Scientist: There is an exposed tryptophan on the target, the endoribonuclease Nob1. What does our minibinder put around it?

The target sequence is MLVLDTSAILSGKFFGSNIATSPKVIEEIKPKGHSWRLLEYMKSVGMEIVEPPEEAIKIVERAAEKTGDLANLSQTDIEVLALAYYLKATLLTDDYSMQNVARELSIKYKSIIEEGIKEKFYWIFKCKSCGKVFEKFHKICPICGGKIKRIKKD

The starting binder is QLEFAFANASFELFDDALEEGVSPREALRLAVEMMREAVGDDPEMQEAVRRITAILERAAREEEQQ

Predicted complex (target, then binder):
């Protein structure tokens, strides 16, 4: 099981169906736009939203005091750490302060960059007139004004 | 894995069409048509298309109400 911080969700990377996050992470994401659609998609494939128990939060706070990271961690960061501790899950974060606390508590952690999906998918569009190819939708070819045609990816 | 990259690209397609002045309804139709053509008969990807379409349908309605 993987526990995602806010940055992991906003990264646009997918980490499988065995994923969880805290309610405070959800509150940080605006309820519209691209990031919200990614969140909705993650929820549709089984991402769990779990409130960490208060005891786990206190354990994380004490560990953060010990490592000297408490002032650098938001309440959201603390809840994400607490959730990873409670679930005995692997934490996904690139934040050094979160990693320091995770290490103190023997919480496994991994980098978002290293664990995210590395496969790419993109649409291809071609101008019928000048033959220029684009990876972004254009109503009209920005080079020559010609008609744009979608080309099948692959 | 490809499923999420596909979803991300499809959300970008919808937003790019809106940015180019395509109406929300037409942006939705464009995205759905392109997704269906790309996935063919793959059952896993057809399920992804259904999930993405439901999300984009909501997004298109919200854009029309602005």
């Amino acid at each position: 099981m993987l526990v995602l911080d806010t940055s992991a969700i906003l990264s646009g990377k997918f980490f499988g169906s065995n994923i969880a996050t805290s309610p405070k992470v959800i509150e940080e994401i605006k309820p519209k736009g691209h990031s919200w659609r990614l969140l909705e998609y993650m929820k549709s494939v089984g991402m769990e939203i779990v409130e960490p128990p208060e005891e786990a939060i206190k354990i994380v706070e004490r560990a953060a005091e010990k490592t000297g990271d408490l002032a650098n961690l938001s309440q959201t960061d603390i809840e994400v750490l607490a959730l990873a501790y409670y679930l005995k899950a692997t934490l996904l974060t690139d934040d050094y302060s979160m990693q320091n606390v995770a290490r103190e508590l023997s919480i496994k952690y991994k980098s978002i960059i290293e664990e995210g999906i590395k496969e790419k998918f993109y649409w291809i569009f071609k101008c019928k007139s000048c033959g220029k190819v684009f990876e972004k939708f254009h109503k009209i070819c920005p080079i020559c004004g010609g008609k744009i045609k979608r080309i099948k990816k692959d | 894995q490809l499923e999420f990259a596909f979803a991300n690209a499809s959300f970008e397609l919808f937003d790019d069409a809106l940015e180019e002045g395509v109406s929300p309804r037409e942006a939705l139709r464009l995205a759905v048509e392109m997704m269906r053509e790309a996935v063919g008969d793959d059952p896993e990807m057809q399920e992804a298309v259904r999930r993405i379409t439901a999300i984009l349908e909501r997004a298109a309605r919200e854009e029309e109400q602005q």

Colleague: That is Nob1's Trp123, met by binder Phe6, Leu13, Met34 and Ala38. Nearby, the binder's first and third helices lie against a target helix bearing His34, Arg37 and Tyr41. Every structure and outcome here is computed, not measured. Mutations are always in the binder, the residues they contact are Nob1's, and the incumbent is the best design so far.

Scientist: Does alanine 17 to methionine, with glutamate 62 to glutamine, do anything to binding?

Colleague: Yes, it is predicted to strengthen it, giving a new incumbent. Met17 rests on Phe137 as alanine did, perhaps covering more of the ring, while Gln62 now grazes Pro31. Either could be responsible.

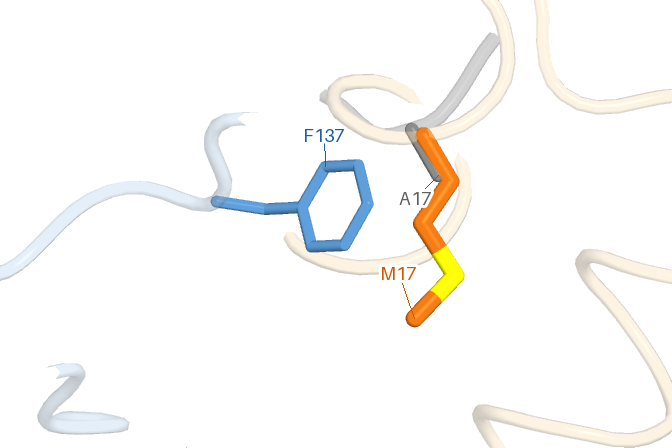
Alanine 17 to methionine beside Phe137, with the old side chain gray, the new one orange and target residues blue. In every panel, a dashed line is a polar contact in that particular model; some don't hold up in repeat predictions, and the text doesn't count them.

Scientist: Is the mutant with phenylalanine 11 to tryptophan, isoleucine 52 to tryptophan and arginine 58 to lysine an improvement?

Colleague: No, a large predicted step backward, with no reliable binding arrangement. Phe11 and Ile52 both lean on Tyr41, so two tryptophans may overcrowd that spot.

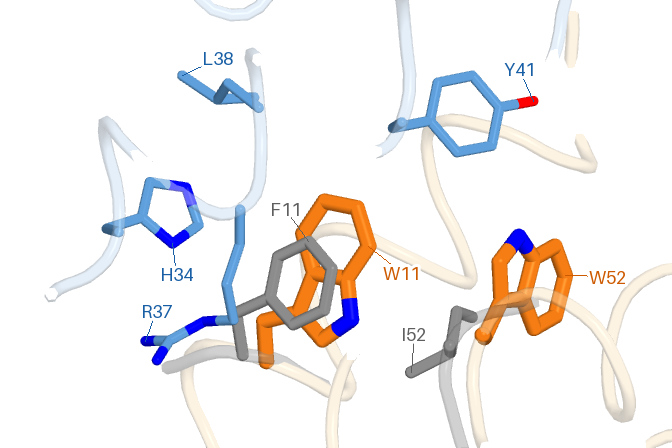
Phenylalanine 11 and isoleucine 52 to tryptophan, with His34, Arg37, Leu38 and Tyr41.

Scientist: If built, would alanine 9 to glutamate, serine 10 to alanine and methionine 34 to isoleucine beat the incumbent?

Colleague: It is expected to fall short. Ile34 keeps Trp123 and Arg150 but loses methionine's reach to Phe125. Glu9 puts a charge against Phe121 and Trp123, which may also cost something.

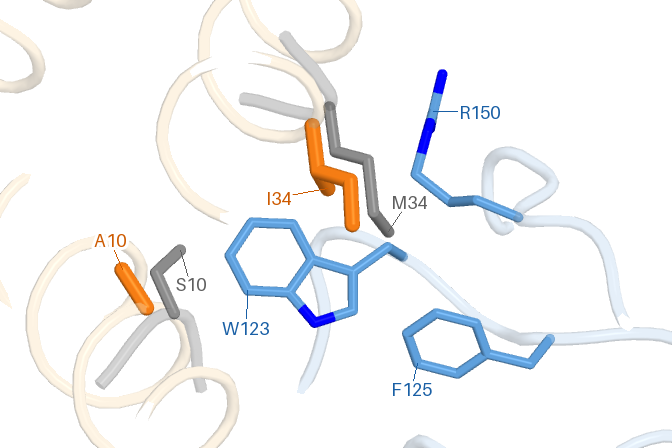
Methionine 34 to isoleucine and serine 10 to alanine, with Trp123, Phe125 and Arg150.

Scientist: Do leucine 2 to alanine, glutamate 3 to aspartate and serine 10 to aspartate make a better binder?

Colleague: No, they are predicted to be on par, so the incumbent stays. Asp3 hydrogen-bonds to Tyr41, and Asp10 to Trp123 while pairing with Arg150. But binder Glu19 loses its salt bridge to Lys136, so gains and losses may cancel.

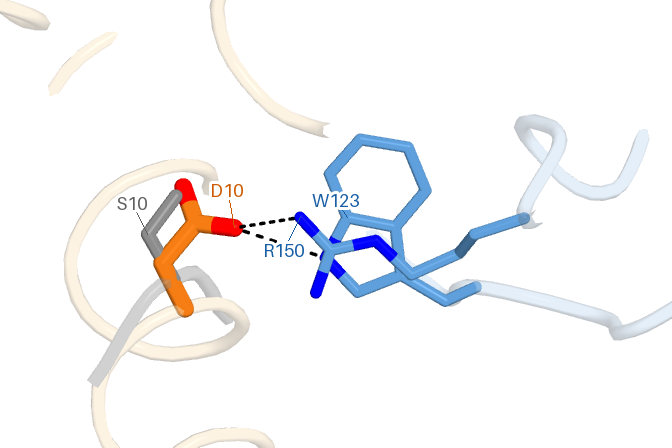
Serine 10 to aspartate, with Trp123 and Arg150.

Scientist: Suppose someone swaps phenylalanine 11 to alanine and glutamate 33 to leucine. An upgrade?

Colleague: No, a predicted downgrade. Ala11 keeps Arg37 but gives up Leu38 and Tyr41. Position 33 has no lasting contact either way, making the lost packing the likelier cause.

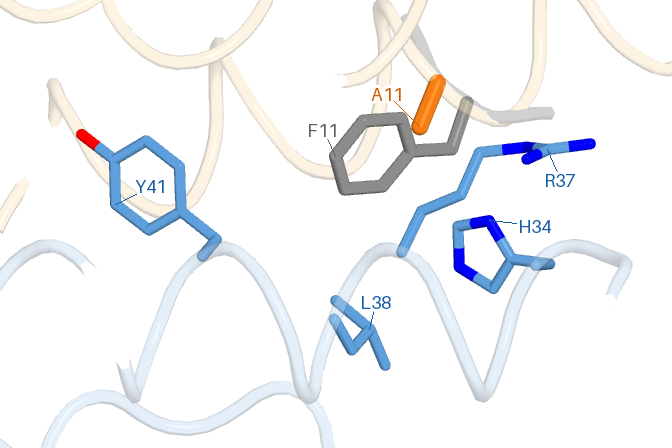
Phenylalanine 11 to alanine, with His34, Arg37, Leu38 and Tyr41.

Scientist: Does glutamate 3 to proline affect binding?

Colleague: Yes, the prediction strengthens, and this becomes the incumbent. Both residues only brush Tyr41, so contacts don't explain it. Proline often suits a helix's first turn and may steady this one.

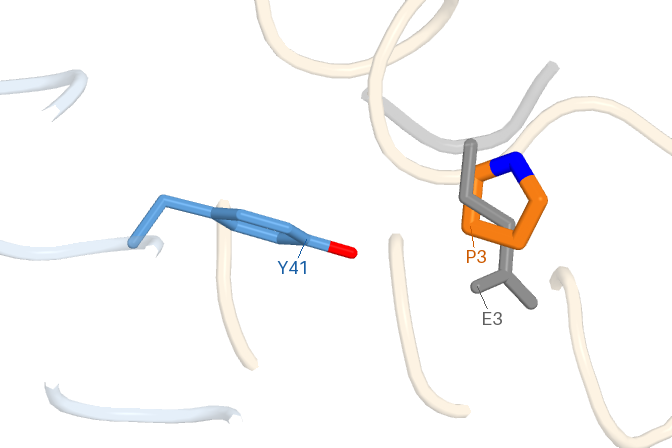
Glutamate 3 to proline, beside Tyr41.

Scientist: Is phenylalanine 6 to tryptophan, with glutamate 12 to glycine and glutamate 20 to valine, an improvement?

Colleague: No, a step backward in the prediction. Trp6 keeps Phe121 and Trp123, but Gly12 nearly lets go of His34, and Val20 loses His138 and the hydrogen bonds to Lys139. Glycine may also loosen the helix.

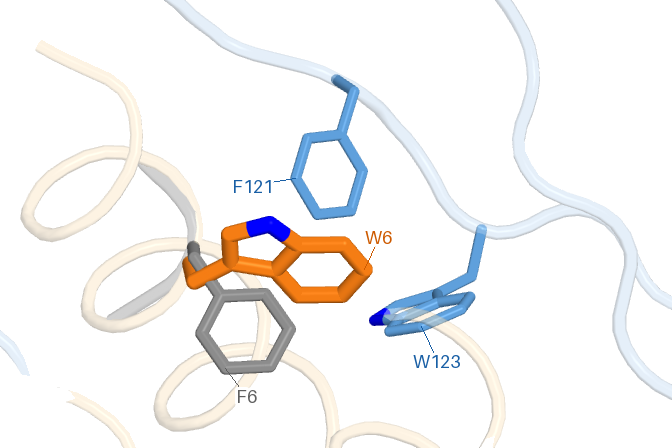
Phenylalanine 6 to tryptophan, with Phe121 and Trp123.

Scientist: Would proline 3 to alanine plus alanine 7 to leucine beat the incumbent?

Colleague: It is expected to fall far short. Leu7 still meets Tyr41, but binder Asn8 loses Leu38 and binder Phe11 loses Tyr41. The extra bulk may push the helices apart, though removing proline could contribute.

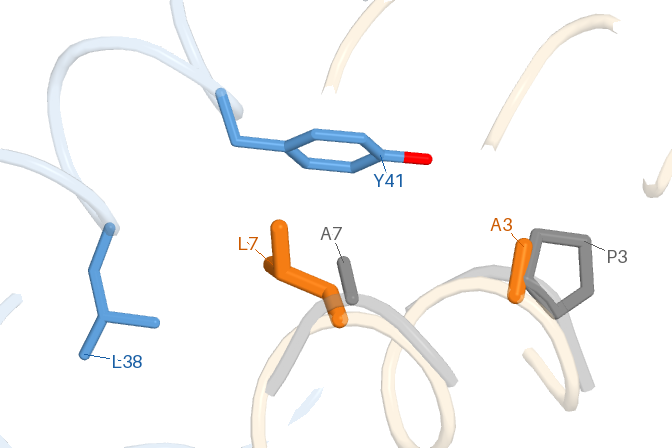
Alanine 7 to leucine and proline 3 to alanine, with Leu38 and Tyr41.

Scientist: Is the version with arginine 51 to tyrosine and arginine 58 to tyrosine a better binder?

Colleague: No, it is modelled as on par and isn't kept. Tyr51 retains Tyr41, Ser44 and Val45 but drops a hydrogen bond. Tyr58 trades the Glu40 salt bridge for packing on Trp36. Neither arginine seems essential.

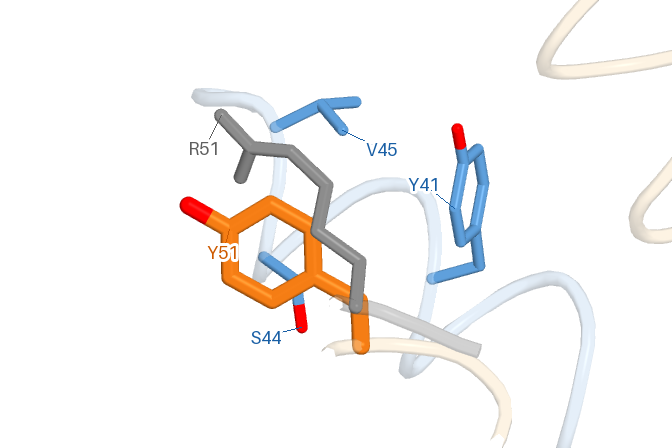
Arginine 51 to tyrosine, with Tyr41, Ser44 and Val45.

Scientist: Suppose we change isoleucine 55 to tryptophan. An upgrade?

Colleague: No, a severe predicted downgrade, with no dependable placement on the target. Ile55 fits against Arg37, Glu40 and Tyr41, where a double ring probably lacks room.

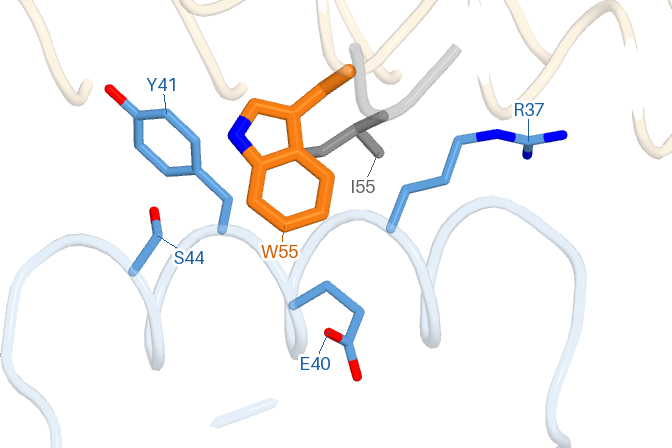
Isoleucine 55 to tryptophan, with Arg37, Glu40, Tyr41 and Ser44.

Scientist: Do serine 10 to tyrosine and glutamate 12 to lysine change binding?

Colleague: Yes, they are predicted to weaken it. Tyr10 settles on Trp123, but binder Phe6 loses that ring, perhaps displaced. Lys12 also makes less contact with His34 than glutamate did.

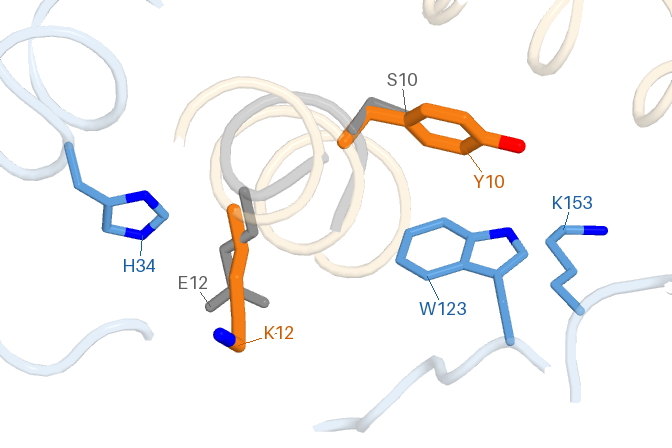
Serine 10 to tyrosine and glutamate 12 to lysine, with His34, Trp123 and Lys153.

Scientist: Is phenylalanine 11 to serine, with aspartate 16 to tryptophan and arginine 51 to valine, an improvement?

Colleague: Yes, a predicted improvement, and all three carry forward. Ser11 replaces ring packing with hydrogen bonds to His34 and Arg37. Trp16 spans Trp123, Lys136 and Phe137, where aspartate met only the lysine. Val51 keeps just Tyr41. This mutant alone cannot divide the credit.

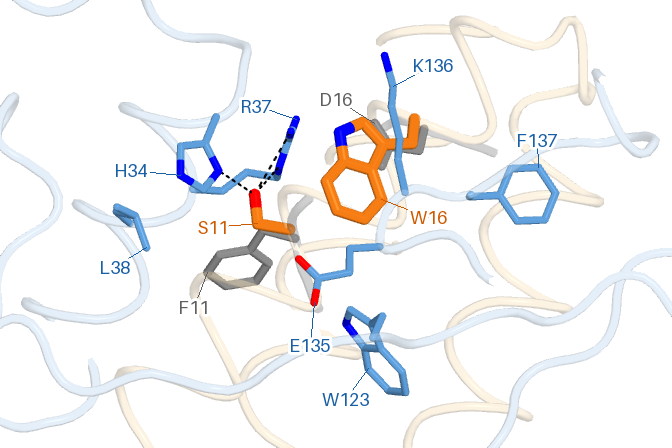
Phenylalanine 11 to serine and aspartate 16 to tryptophan, with His34, Arg37, Leu38, Trp123, Lys136 and Phe137.

Scientist: Would reverting serine 11 to phenylalanine beat the incumbent?

Colleague: It is expected to fall short. The ring regains Leu38 and Tyr41 but forfeits the hydrogen bonds. Since the earlier alanine mutant also lost ground, serine's advantage probably lies in its hydroxyl rather than just its size.

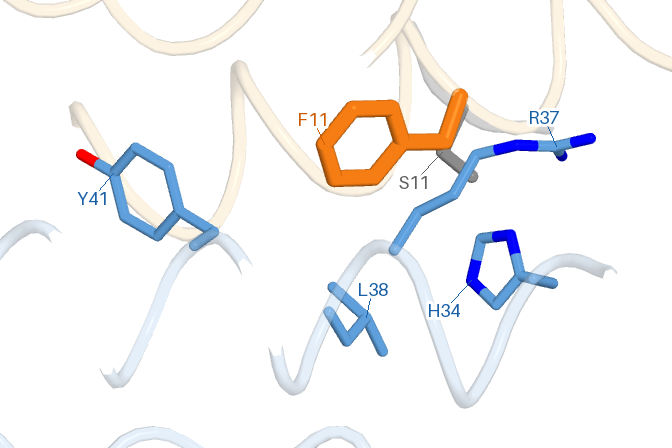
Serine 11 to phenylalanine, with His34, Arg37, Leu38 and Tyr41.

Scientist: Does serine 11 to phenylalanine with valine 51 to arginine make a better binder?

Colleague: No, a poorer one by prediction. Arg51 recovers Ser44 and Val45, but that apparently cannot make up for losing serine's bonds to His34 and Arg37.

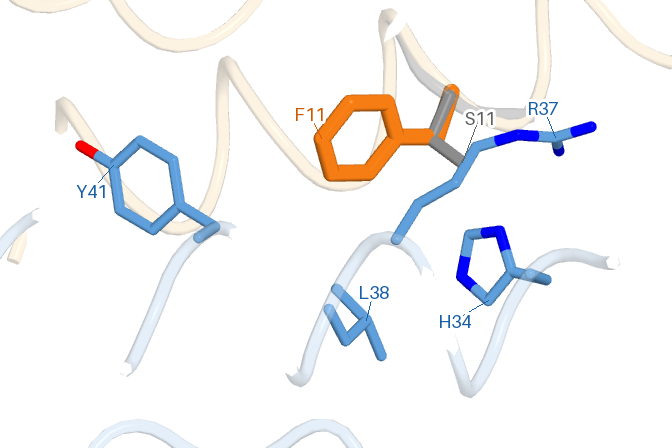
Serine 11 to phenylalanine in the double mutant, with His34, Arg37, Leu38 and Tyr41.

Scientist: Suppose we swap phenylalanine 4 to valine, glutamate 37 to methionine and glutamine 62 to methionine. An upgrade?

Colleague: No, a large computed downgrade. Phe4 fills a pocket of Gly12, Lys13, Phe14, Leu38, Tyr41 and Met42, which valine hardly reaches. That is my main suspect, though Met62 also loses a hydrogen bond to Pro31's backbone, and Met37 a slight contact with Arg150.

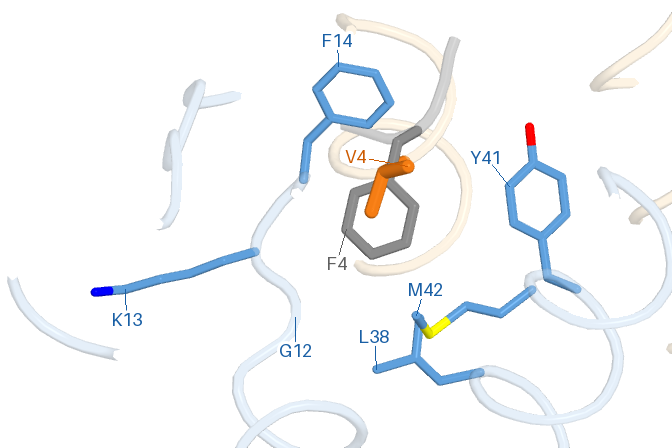
Phenylalanine 4 to valine, with Gly12, Lys13, Phe14, Leu38, Tyr41 and Met42.

Scientist: What do phenylalanine 4 to tryptophan, aspartate 15 to tyrosine and glutamine 66 to arginine do to binding?

Colleague: They weaken it greatly in the prediction, leaving no trustworthy complex. Tryptophan may overfill the pocket, Tyr15 cannot keep aspartate's salt bridge to Arg37, and Arg66 puts a positive charge where glutamine bonded to Lys32.

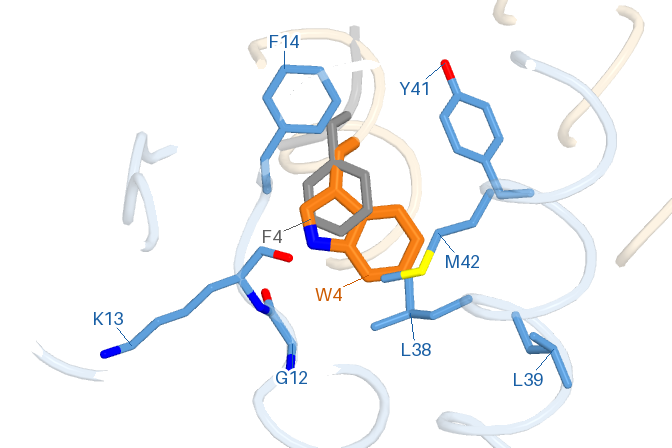
Phenylalanine 4 to tryptophan, laid onto the earlier design's pose, with Gly12, Lys13, Phe14, Leu38, Tyr41 and Met42.

Scientist: Is alanine 38 to leucine an improvement?

Colleague: No, a predicted step backward. Leucine adds Phe121 to alanine's contact with Trp123, but binder Ala5 loses Lys120 and binder Ser11 its backbone bond to Arg37. The bulk may shift the binder.

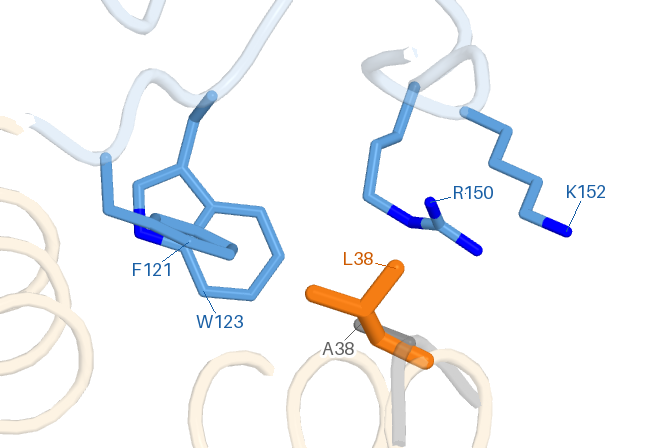
Alanine 38 to leucine, with Phe121, Trp123, Arg150 and Lys152.

Scientist: Would tryptophan 16 to isoleucine beat the incumbent?

Colleague: It is expected to fall short. Isoleucine keeps Phe137 but loses Trp123 and Lys136, suggesting that this spot rewards a broad ring.

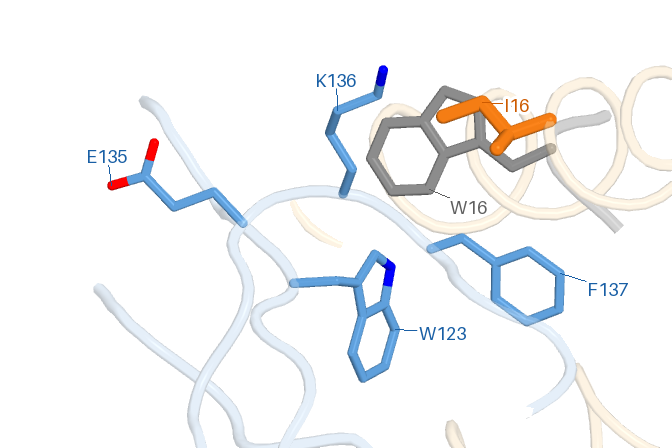
Tryptophan 16 to isoleucine, with Trp123, Glu135, Lys136 and Phe137.

Scientist: Which design comes out best?

Colleague: The incumbent with Pro3, Ser11, Trp16, Met17, Val51 and Gln62. It has a confidently modelled interface and is predicted to bind far better than the start.

Its sequence is QLPFAFANASSELFDWMLEEGVSPREALRLAVEMMREAVGDDPEMQEAVRVITAILERAARQEEQQ

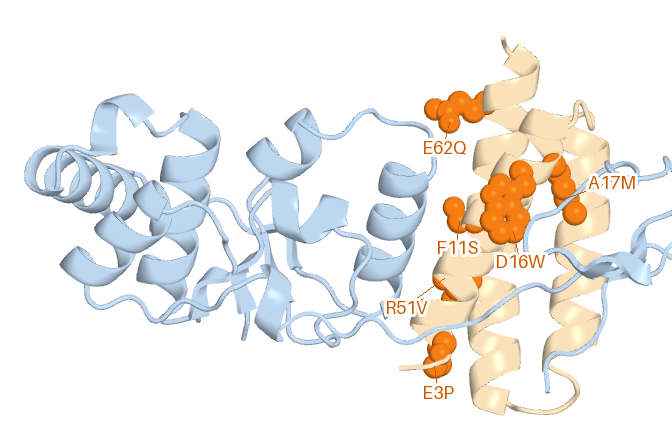
The final complex, with the target pale blue, the binder pale orange and the side chains changed from the start as orange spheres.

Scientist: So what does Nob1 want from a binder?

Colleague: The predictions favor a broad aromatic at binder position 16, bridging target Trp123 and Phe137, a serine at 11 bonding to target His34 and Arg37, and proline at 3. With less certainty, since these changed alongside others, they favor phenylalanine at 4 for the pocket, methionine at 17 and 34, glutamate at 20, aspartate at 15 and a small residue at 7. Positions 51 and 58 look more tolerant. They disfavor enlarging binder Ala38 or Ile55, where added bulk seems to disturb the fit.